# Side-chain preferences of a minibinder against amicyanin

The surface covered by the binder was a patch of β-strands and adjoining loops on amicyanin from Leucobacter. It combined exposed valines and threonines with charged side chains and accessible backbone. The binder, an 80-residue helical protein, met it with helices 1 and 4. Nothing here was measured experimentally: both the structures and the effects on binding were predicted by computation.

Target sequence: MRCTSTERGGIVAQRVSRRRLLSGAAGVLGAGAAALLAGCAPAGKPDPVPSDDDVKAYATVTVVDNRFEPAEVEIAPQQAVRWVFVGPSEHDVVADDRSFVSELLVEGSYTHQFTEEGEYPYLCSIHPEMRGVVRVVSP

Starting binder sequence: QSSFERKLNVFGFILQMYRQEYGEGSEAYRNMREVYDRIEQNGEFTREDLETLKQYADAPDIADFFERLYRAYEADLAAQ

Predicted complex (target, then binder):
């Protein structure tokens, strides 16, 4: 039996819930969720992607128990986001497309430079309710 | 690297975030920077300094972090 991987909602960084409702006729986004509950576990955590420590961050997200603050960030291409892990619990940042994947951290930082326009939803791998999105939009 | 040293690094990132959010001239940034500088340069971190950090923290999670930073400092002192 083949496990289905990620469901992708076309989640826009802002006011996503309303667009989901409006796109229901074409999107068919609800069907994938039921299949994931039927007994295939998600794959383990993807391999970490090295932090872009040499890039100055345009925006900062704090990682607290159990949320990303702010949860939604807008930047331009070639700009970077830094996540600052405040503790006391372990967290990570894991992109849905796996373009950025931090180690599990209690306290520290992780930086990723974004080159392509798009929406980049992410989560904490051990707290799936912790979700955020980076929107990369040309000025 | 000790627990305190890791937390001091995180404080440094919080300072950078506050500089961007509130500006270098802001009361919050200047007061927090003075505390950070005393810790880094002199190894001095008092309960009054902790209360200053908590006063200017813009979220409960940040204030709680400063409390943990202070406790880690006390633990390092006790181990000497």
């Amino acid at each position: 039996m083949r496990c289905t991987s990620t469901e992708r909602g076309g989640i826009v960084a802002q006011r996503v819930s309303r667009r989901r409702l409006l796109s229901g006729a074409a999107g068919v986004l609800g069907a994938g969720a039921a299949a994931l509950l039927a007994g295939c576990a998600p794959a383990g955590k993807p391999d970490p992607v090295p932090s872009d420590d040499d890039v100055k961050a345009y925006a900062t997200v704090t990682v607290v128990d159990n949320r990303f603050e702010p949860a939604e960030v807008e930047i331009a291409p070639q700009q970077a986001v830094r996540w600052v892990f405040v503790g006391p619990s372990e967290h990570d940042v894991v992109a849905d497309d796996r373009s950025f994947v931090s180690e599990l951290l209690v306290e520290g930082s992780y930086t990723h430079q974004f080159t392509e326009e798009g929406e980049y939803p992410y989560l904490c791998s051990i707290h799936p309710e912790m979700r955020g999105v980076v929107r990369v939009v040309s000025p | 690297q000790s627990s305190f040293e890791r937390k001091l690094n995180v404080f440094g990132f919080i300072l950078q975030m506050y500089r961007q959010e509130y500006g270098e001239g802001s009361e919050a940034y200047r007061n927090m920077r003075e505390v950070y500088d005393r810790i880094e340069q002199n190894g001095e971190f008092t309960r009054e300094d902790l209360e200053t950090l908590k006063q200017y923290a813009d979220a409960p999670d940040i204030a709680d972090f400063f409390e943990r930073l202070y406790r880690a400092y006390e633990a390092d002192l006790a181990a000497q």

In helix 1 of the starting binder, R6 and K7 formed salt bridges with target E107, against which K7 and V10 also packed. F13 lay across target R82, V84 and S109, Q16 hydrogen-bonded to R82, and M17 rested on T60 and T62. From helix 4, D61 met target V64 and R67, F65 covered V86, and R68 reached the V86–P88 loop. Each mutant was made from, and compared with, the best design so far, termed the incumbent. All mutations were in the binder.

## 1. D61L

The computed verdict on D61L was a probable large loss of affinity. The helix 4 aspartate had packed against target V64 and formed a salt bridge with R67, whereas leucine kept only the packing. Helix 1 contacts with target E107, R82 and T62 also disappeared, suggesting that the disturbance spread across the interface.

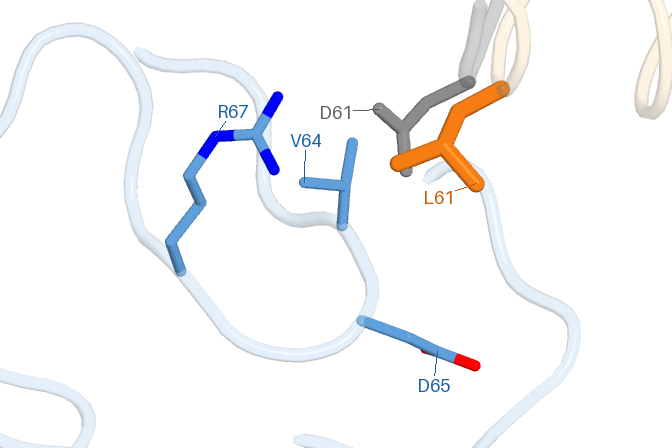
D61L beside target V64, D65 and R67, with the old side chain gray, the new one orange and target residues blue. Dashes in these pictures mark polar contacts in a single prediction; the description keeps to bonds found in a majority of the models.

## 2. R68I

Carrying R68I, the binder was predicted to bind far worse than the incumbent. The helix 4 arginine had hydrogen-bonded to the backbone of target V86 and G87 and rested against P88. Isoleucine has no side-chain donor to replace those bonds, and the mutant could not be placed reliably on the target.

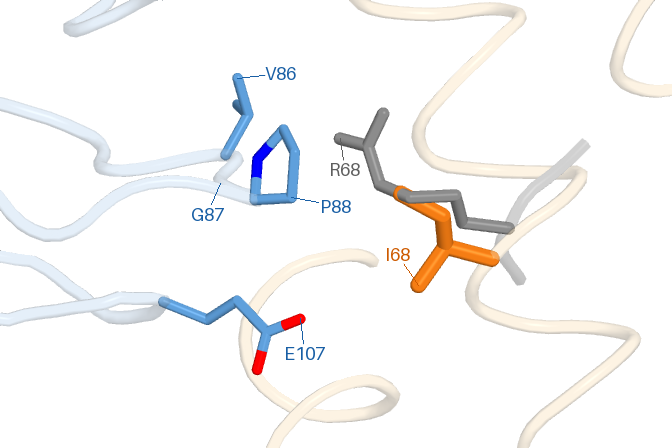
R68I with target V86, G87, P88 and E107.

## 3. D61S

In the model, D61S appeared to impair binding severely. No trustworthy pose emerged in place of the aspartate's contacts with target V64 and R67. Since neither a greasy nor a small polar residue sufficed, the carboxylate probably mattered in this starting arrangement.

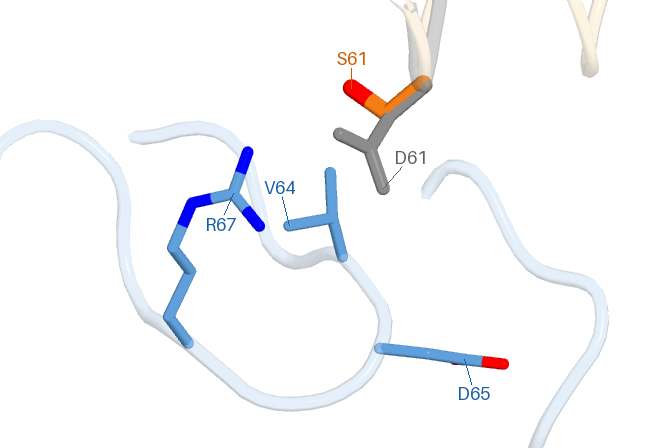
D61S laid onto the earlier design's pose, with target V64, D65 and R67.

## 4. R68K

Set against the incumbent, R68K showed much inferior predicted binding. Lysine preserved the positive charge, yet the pose became uncertain. The target's V86–G87 backbone may have required arginine's flat guanidinium group, which can donate hydrogen bonds in several directions.

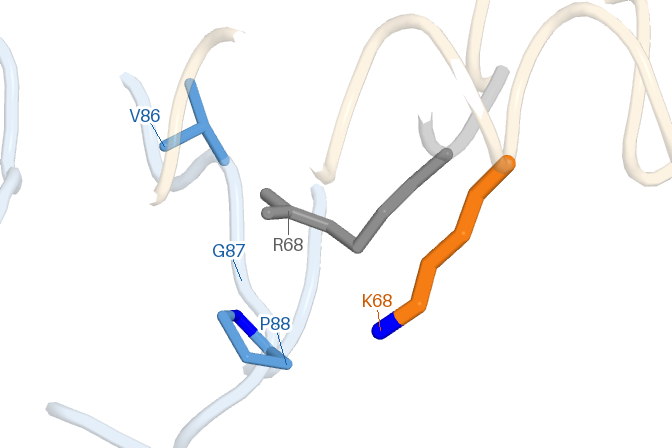
R68K with target V86, G87 and P88.

## 5. R6P

The affinity of R6P was estimated to be far below the incumbent's. The salt bridge to target E107 vanished, proline made no lasting contact, and the binder shifted. Proline also lacks the amide hydrogen used in helical bonding, so distortion of helix 1 may have mattered as much as the lost charge.

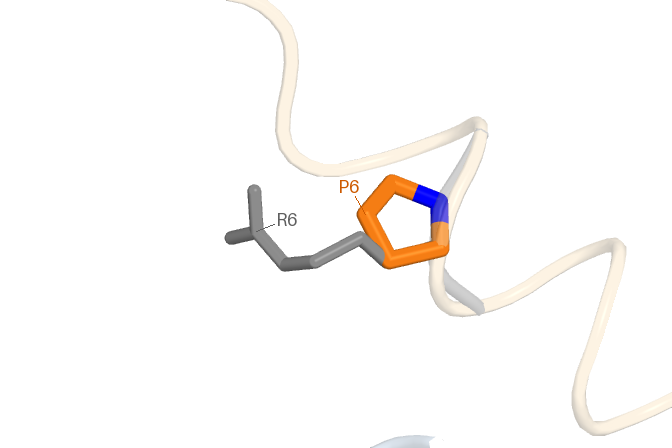
R6P with the old binder laid onto the new pose and no target residue near enough to draw.

## 6. R68S

For R68S, the prediction was a steep fall in affinity. Serine gave up arginine's hold on the target's V86–P88 loop and only grazed E107. The binder moved, separating its R6 from target E107 and its M17 from T62. Taken with isoleucine and lysine, this suggested that position 68 needed both arginine's reach and its bonding geometry.

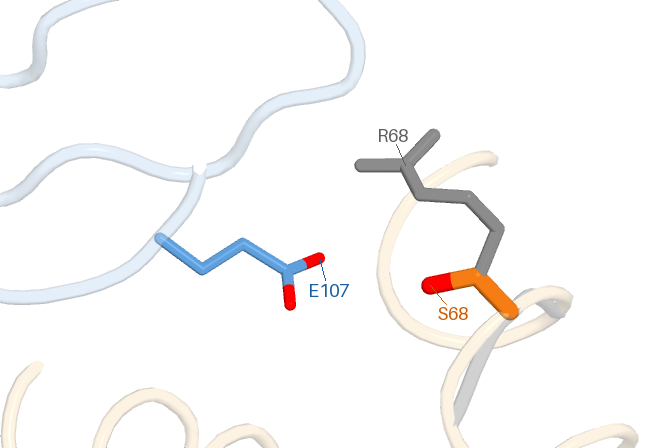
R68S near target E107, with the old binder laid onto the new pose.

## 7. S3E

With S3E, the binder was expected to bind about as well as the incumbent. Neither serine nor glutamate at this early position of helix 1 touched the target consistently, which probably explained the indifference, although the pose did shift. The starting design remained the incumbent.

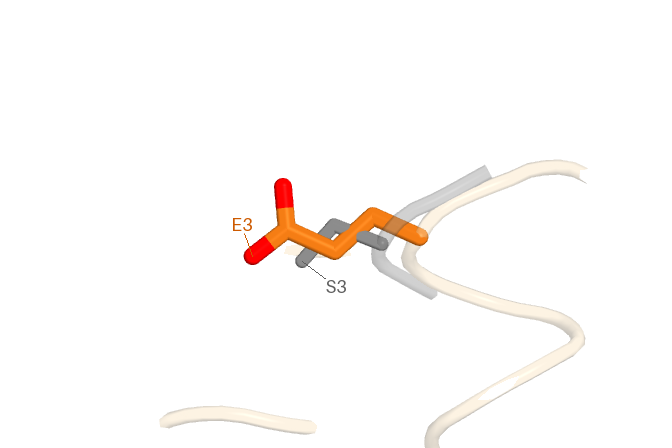
S3E, with no target residue near enough to draw.

## 8. K7H

As modelled, K7H weakened binding greatly. The helix 1 lysine had both packed against target E107 and paired with its charge. Histidine, shorter and mostly uncharged at neutral pH, presumably could not do the same, and no dependable pose was obtained.

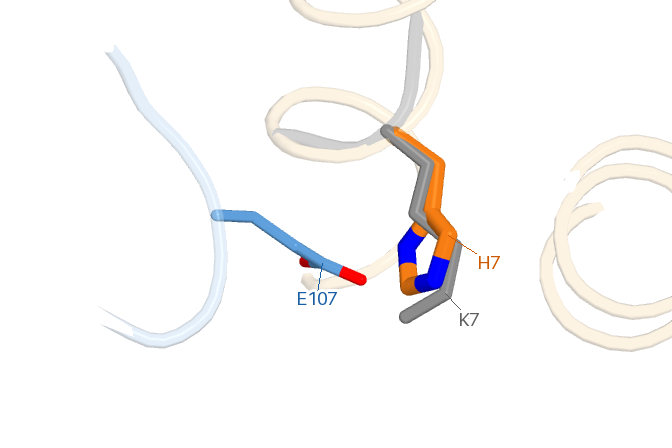
K7H laid onto the earlier design's pose, with target E107.

## 9. M17A

When M17A was compared with the incumbent, its predicted binding proved superior. The helix 1 methionine had spanned target T60 and T62, while alanine touched only T60. The binder repositioned, so that its I14 packed on target V86, its Q20 hydrogen-bonded to the T60 backbone, and its E21 approached the like-charged E69.

The move cost binder R6 and D61 their salt bridges and R68 its bond to the target's G87 backbone. Removing bulk may have let helix 1 settle well enough to outweigh these losses. M17A was carried forward as the incumbent.

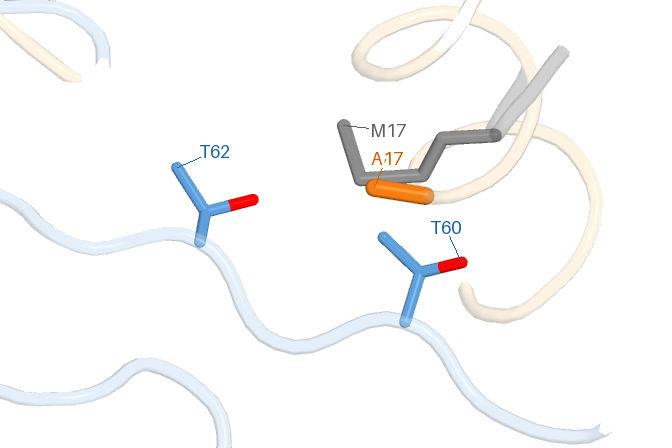
M17A with target T60 and T62.

## 10. F65G

F65G was estimated to have much lower affinity than the new incumbent. The helix 4 phenylalanine now packed against target V86 and E107. Glycine removed that surface and also tends to destabilize helices, either of which could explain the absence of a reliable pose.

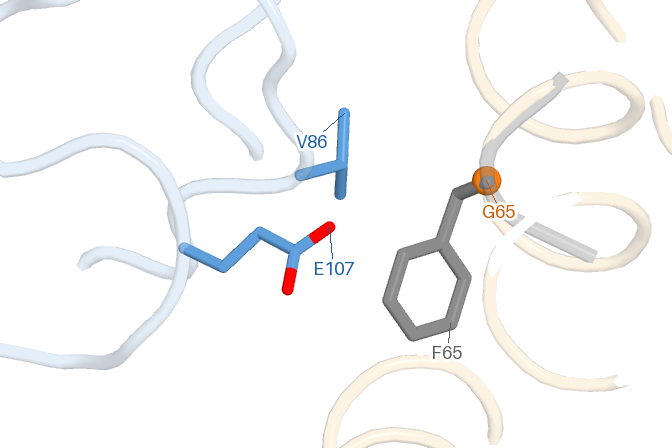
F65G laid onto the earlier design's pose, with target V86 and E107.

## 11. F65N

The calculation indicated a large loss of affinity for F65N. A small amide replaced the ring against target V86 and E107, and the binder's placement was unresolved. Together with glycine, this pointed to a need for a broad nonpolar surface at position 65.

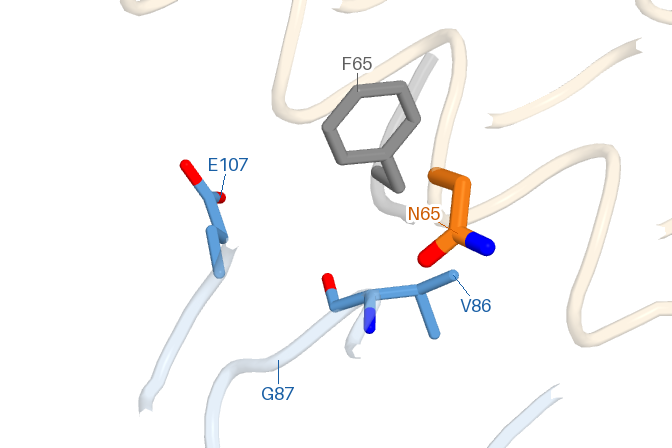
F65N laid onto the earlier design's pose, with target V86, G87 and E107.

## 12. A17S

Bearing A17S, the binder was predicted to bind worse than the incumbent. Serine still touched target T60, but the pose changed. Binder D61 and R68 recovered their bonds to target R67 and G87, V10 moved from G108 to V86, and E21 withdrew from E69, while Q20 lost its bond to the T60 backbone. Alanine thus outperformed both methionine and serine, suggesting a site suited to a small, nonpolar, helix-favoring residue.

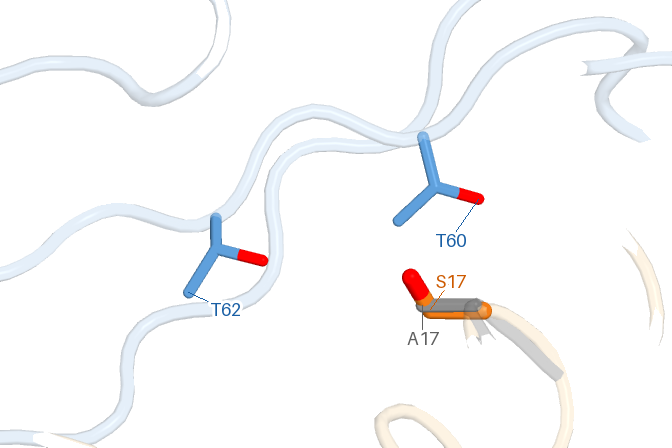
A17S with target T60 and T62, the old binder laid onto the new pose.

## 13. I14N

Modelling suggested that I14N impaired binding heavily. The helix 1 isoleucine had packed on target V86, and the mutant yielded no convincing pose. An amide is a poor partner for valine, so disruption of this hydrophobic contact was a plausible cause.

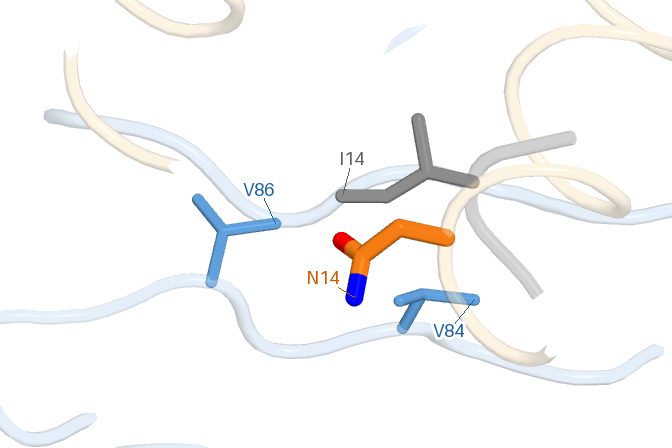
I14N laid onto the earlier design's pose, with target V84 and V86.

## 14. V10N

Against the incumbent, the computed binding of V10N was inferior. Asparagine retained the helix 1 valine's packing on target G108 and added hydrogen bonds to the backbone of F85 and G108, while the pose shifted. The contacts alone did not explain the decline, though stripping water from the amide may have cost more than the new bonds returned.

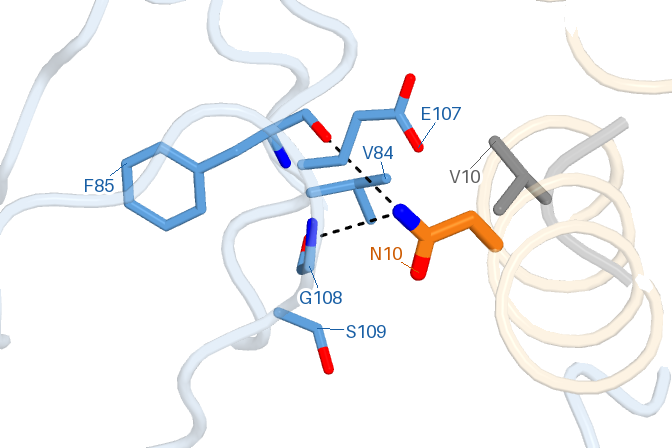
V10N with target V84, F85, E107, G108 and S109.

## 15. F13K

The estimated affinity of F13K fell far short of the incumbent's. The helix 1 ring had lain across target R82, V84 and S109. Lysine presumably sacrificed that packing while bringing a positive charge toward R82, and the resulting pose was unreliable.

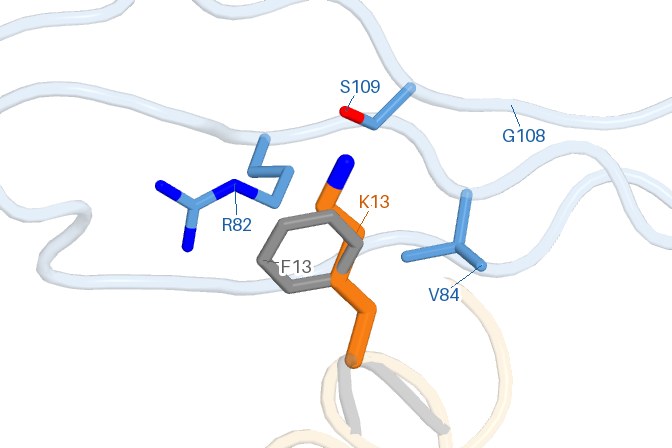
F13K laid onto the earlier design's pose, with target R82, V84, G108 and S109.

## 16. E21R

The prediction for E21R was a probable gain in affinity. The helix 1 glutamate had sat near the negative charge of target E69. Arginine instead packed against E69 and hydrogen-bonded to its backbone and to target T62, so relief of repulsion and the new bonds probably both contributed.

As the binder shifted, its Q20 gained a bond to the backbone of target Y58, its A59 packed on target V64, and its P60 met target D65, while its I62 left target V86. E21R was retained.

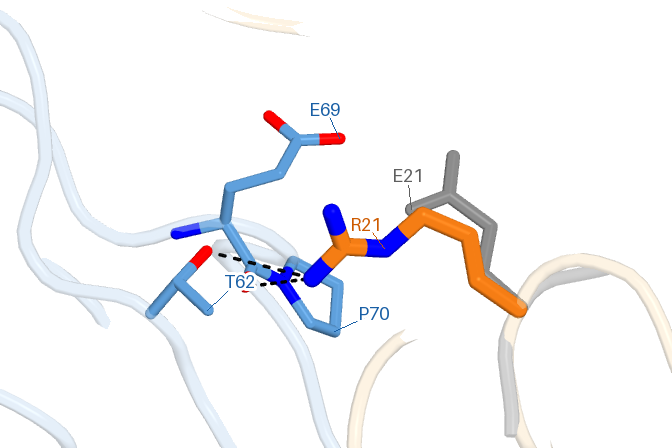
E21R with target T62, E69 and P70, the old binder laid onto the new pose.

## The resulting design

The best design overall was M17A+E21R. It had a confidently modelled interface and was predicted to bind far better than the starting binder.

Final binder sequence: QSSFERKLNVFGFILQAYRQRYGEGSEAYRNMREVYDRIEQNGEFTREDLETLKQYADAPDIADFFERLYRAYEADLAAQ

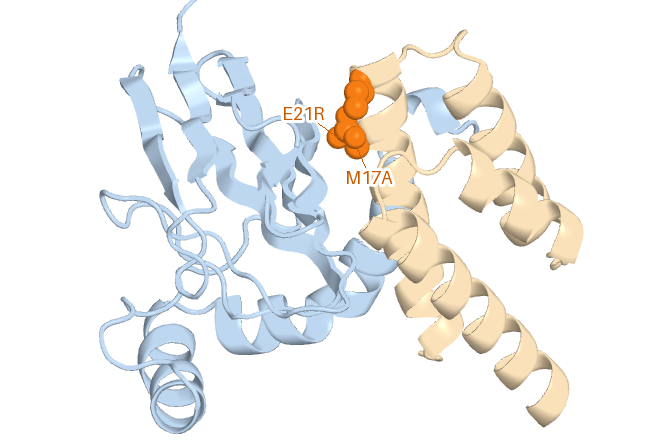
The final complex, with the target pale blue, the binder pale orange and side chains that differ from the start as orange spheres.

## What the predictions favored

The predictions favored hydrophobic cover for the target's valines, with an aromatic binder F13 over R82, V84 and S109, and binder I14 and F65 against V86. They also favored long basic side chains around this core. Binder K7 paired with target E107, R68 finally engaged both E107 and the V86 backbone, and R21 met T62 and E69. Opposite target T60, a small nonpolar residue at position 17 was preferred, and was accompanied by backbone bonding from binder Q20.

Aspartate was the best residue tested at binder position 61, although only in the starting design. In the final pose it packed on target V64 and hydrogen-bonded with D65 despite their like charges, so its original salt bridge appeared dispensable.

The models argued against polar replacements at binder positions 10, 13, 14, 17 and 65, glycine at 65, proline at 6, histidine at 7, an acid facing target E69, and even lysine in place of R68. Added hydrogen bonds did not by themselves ensure better predicted binding.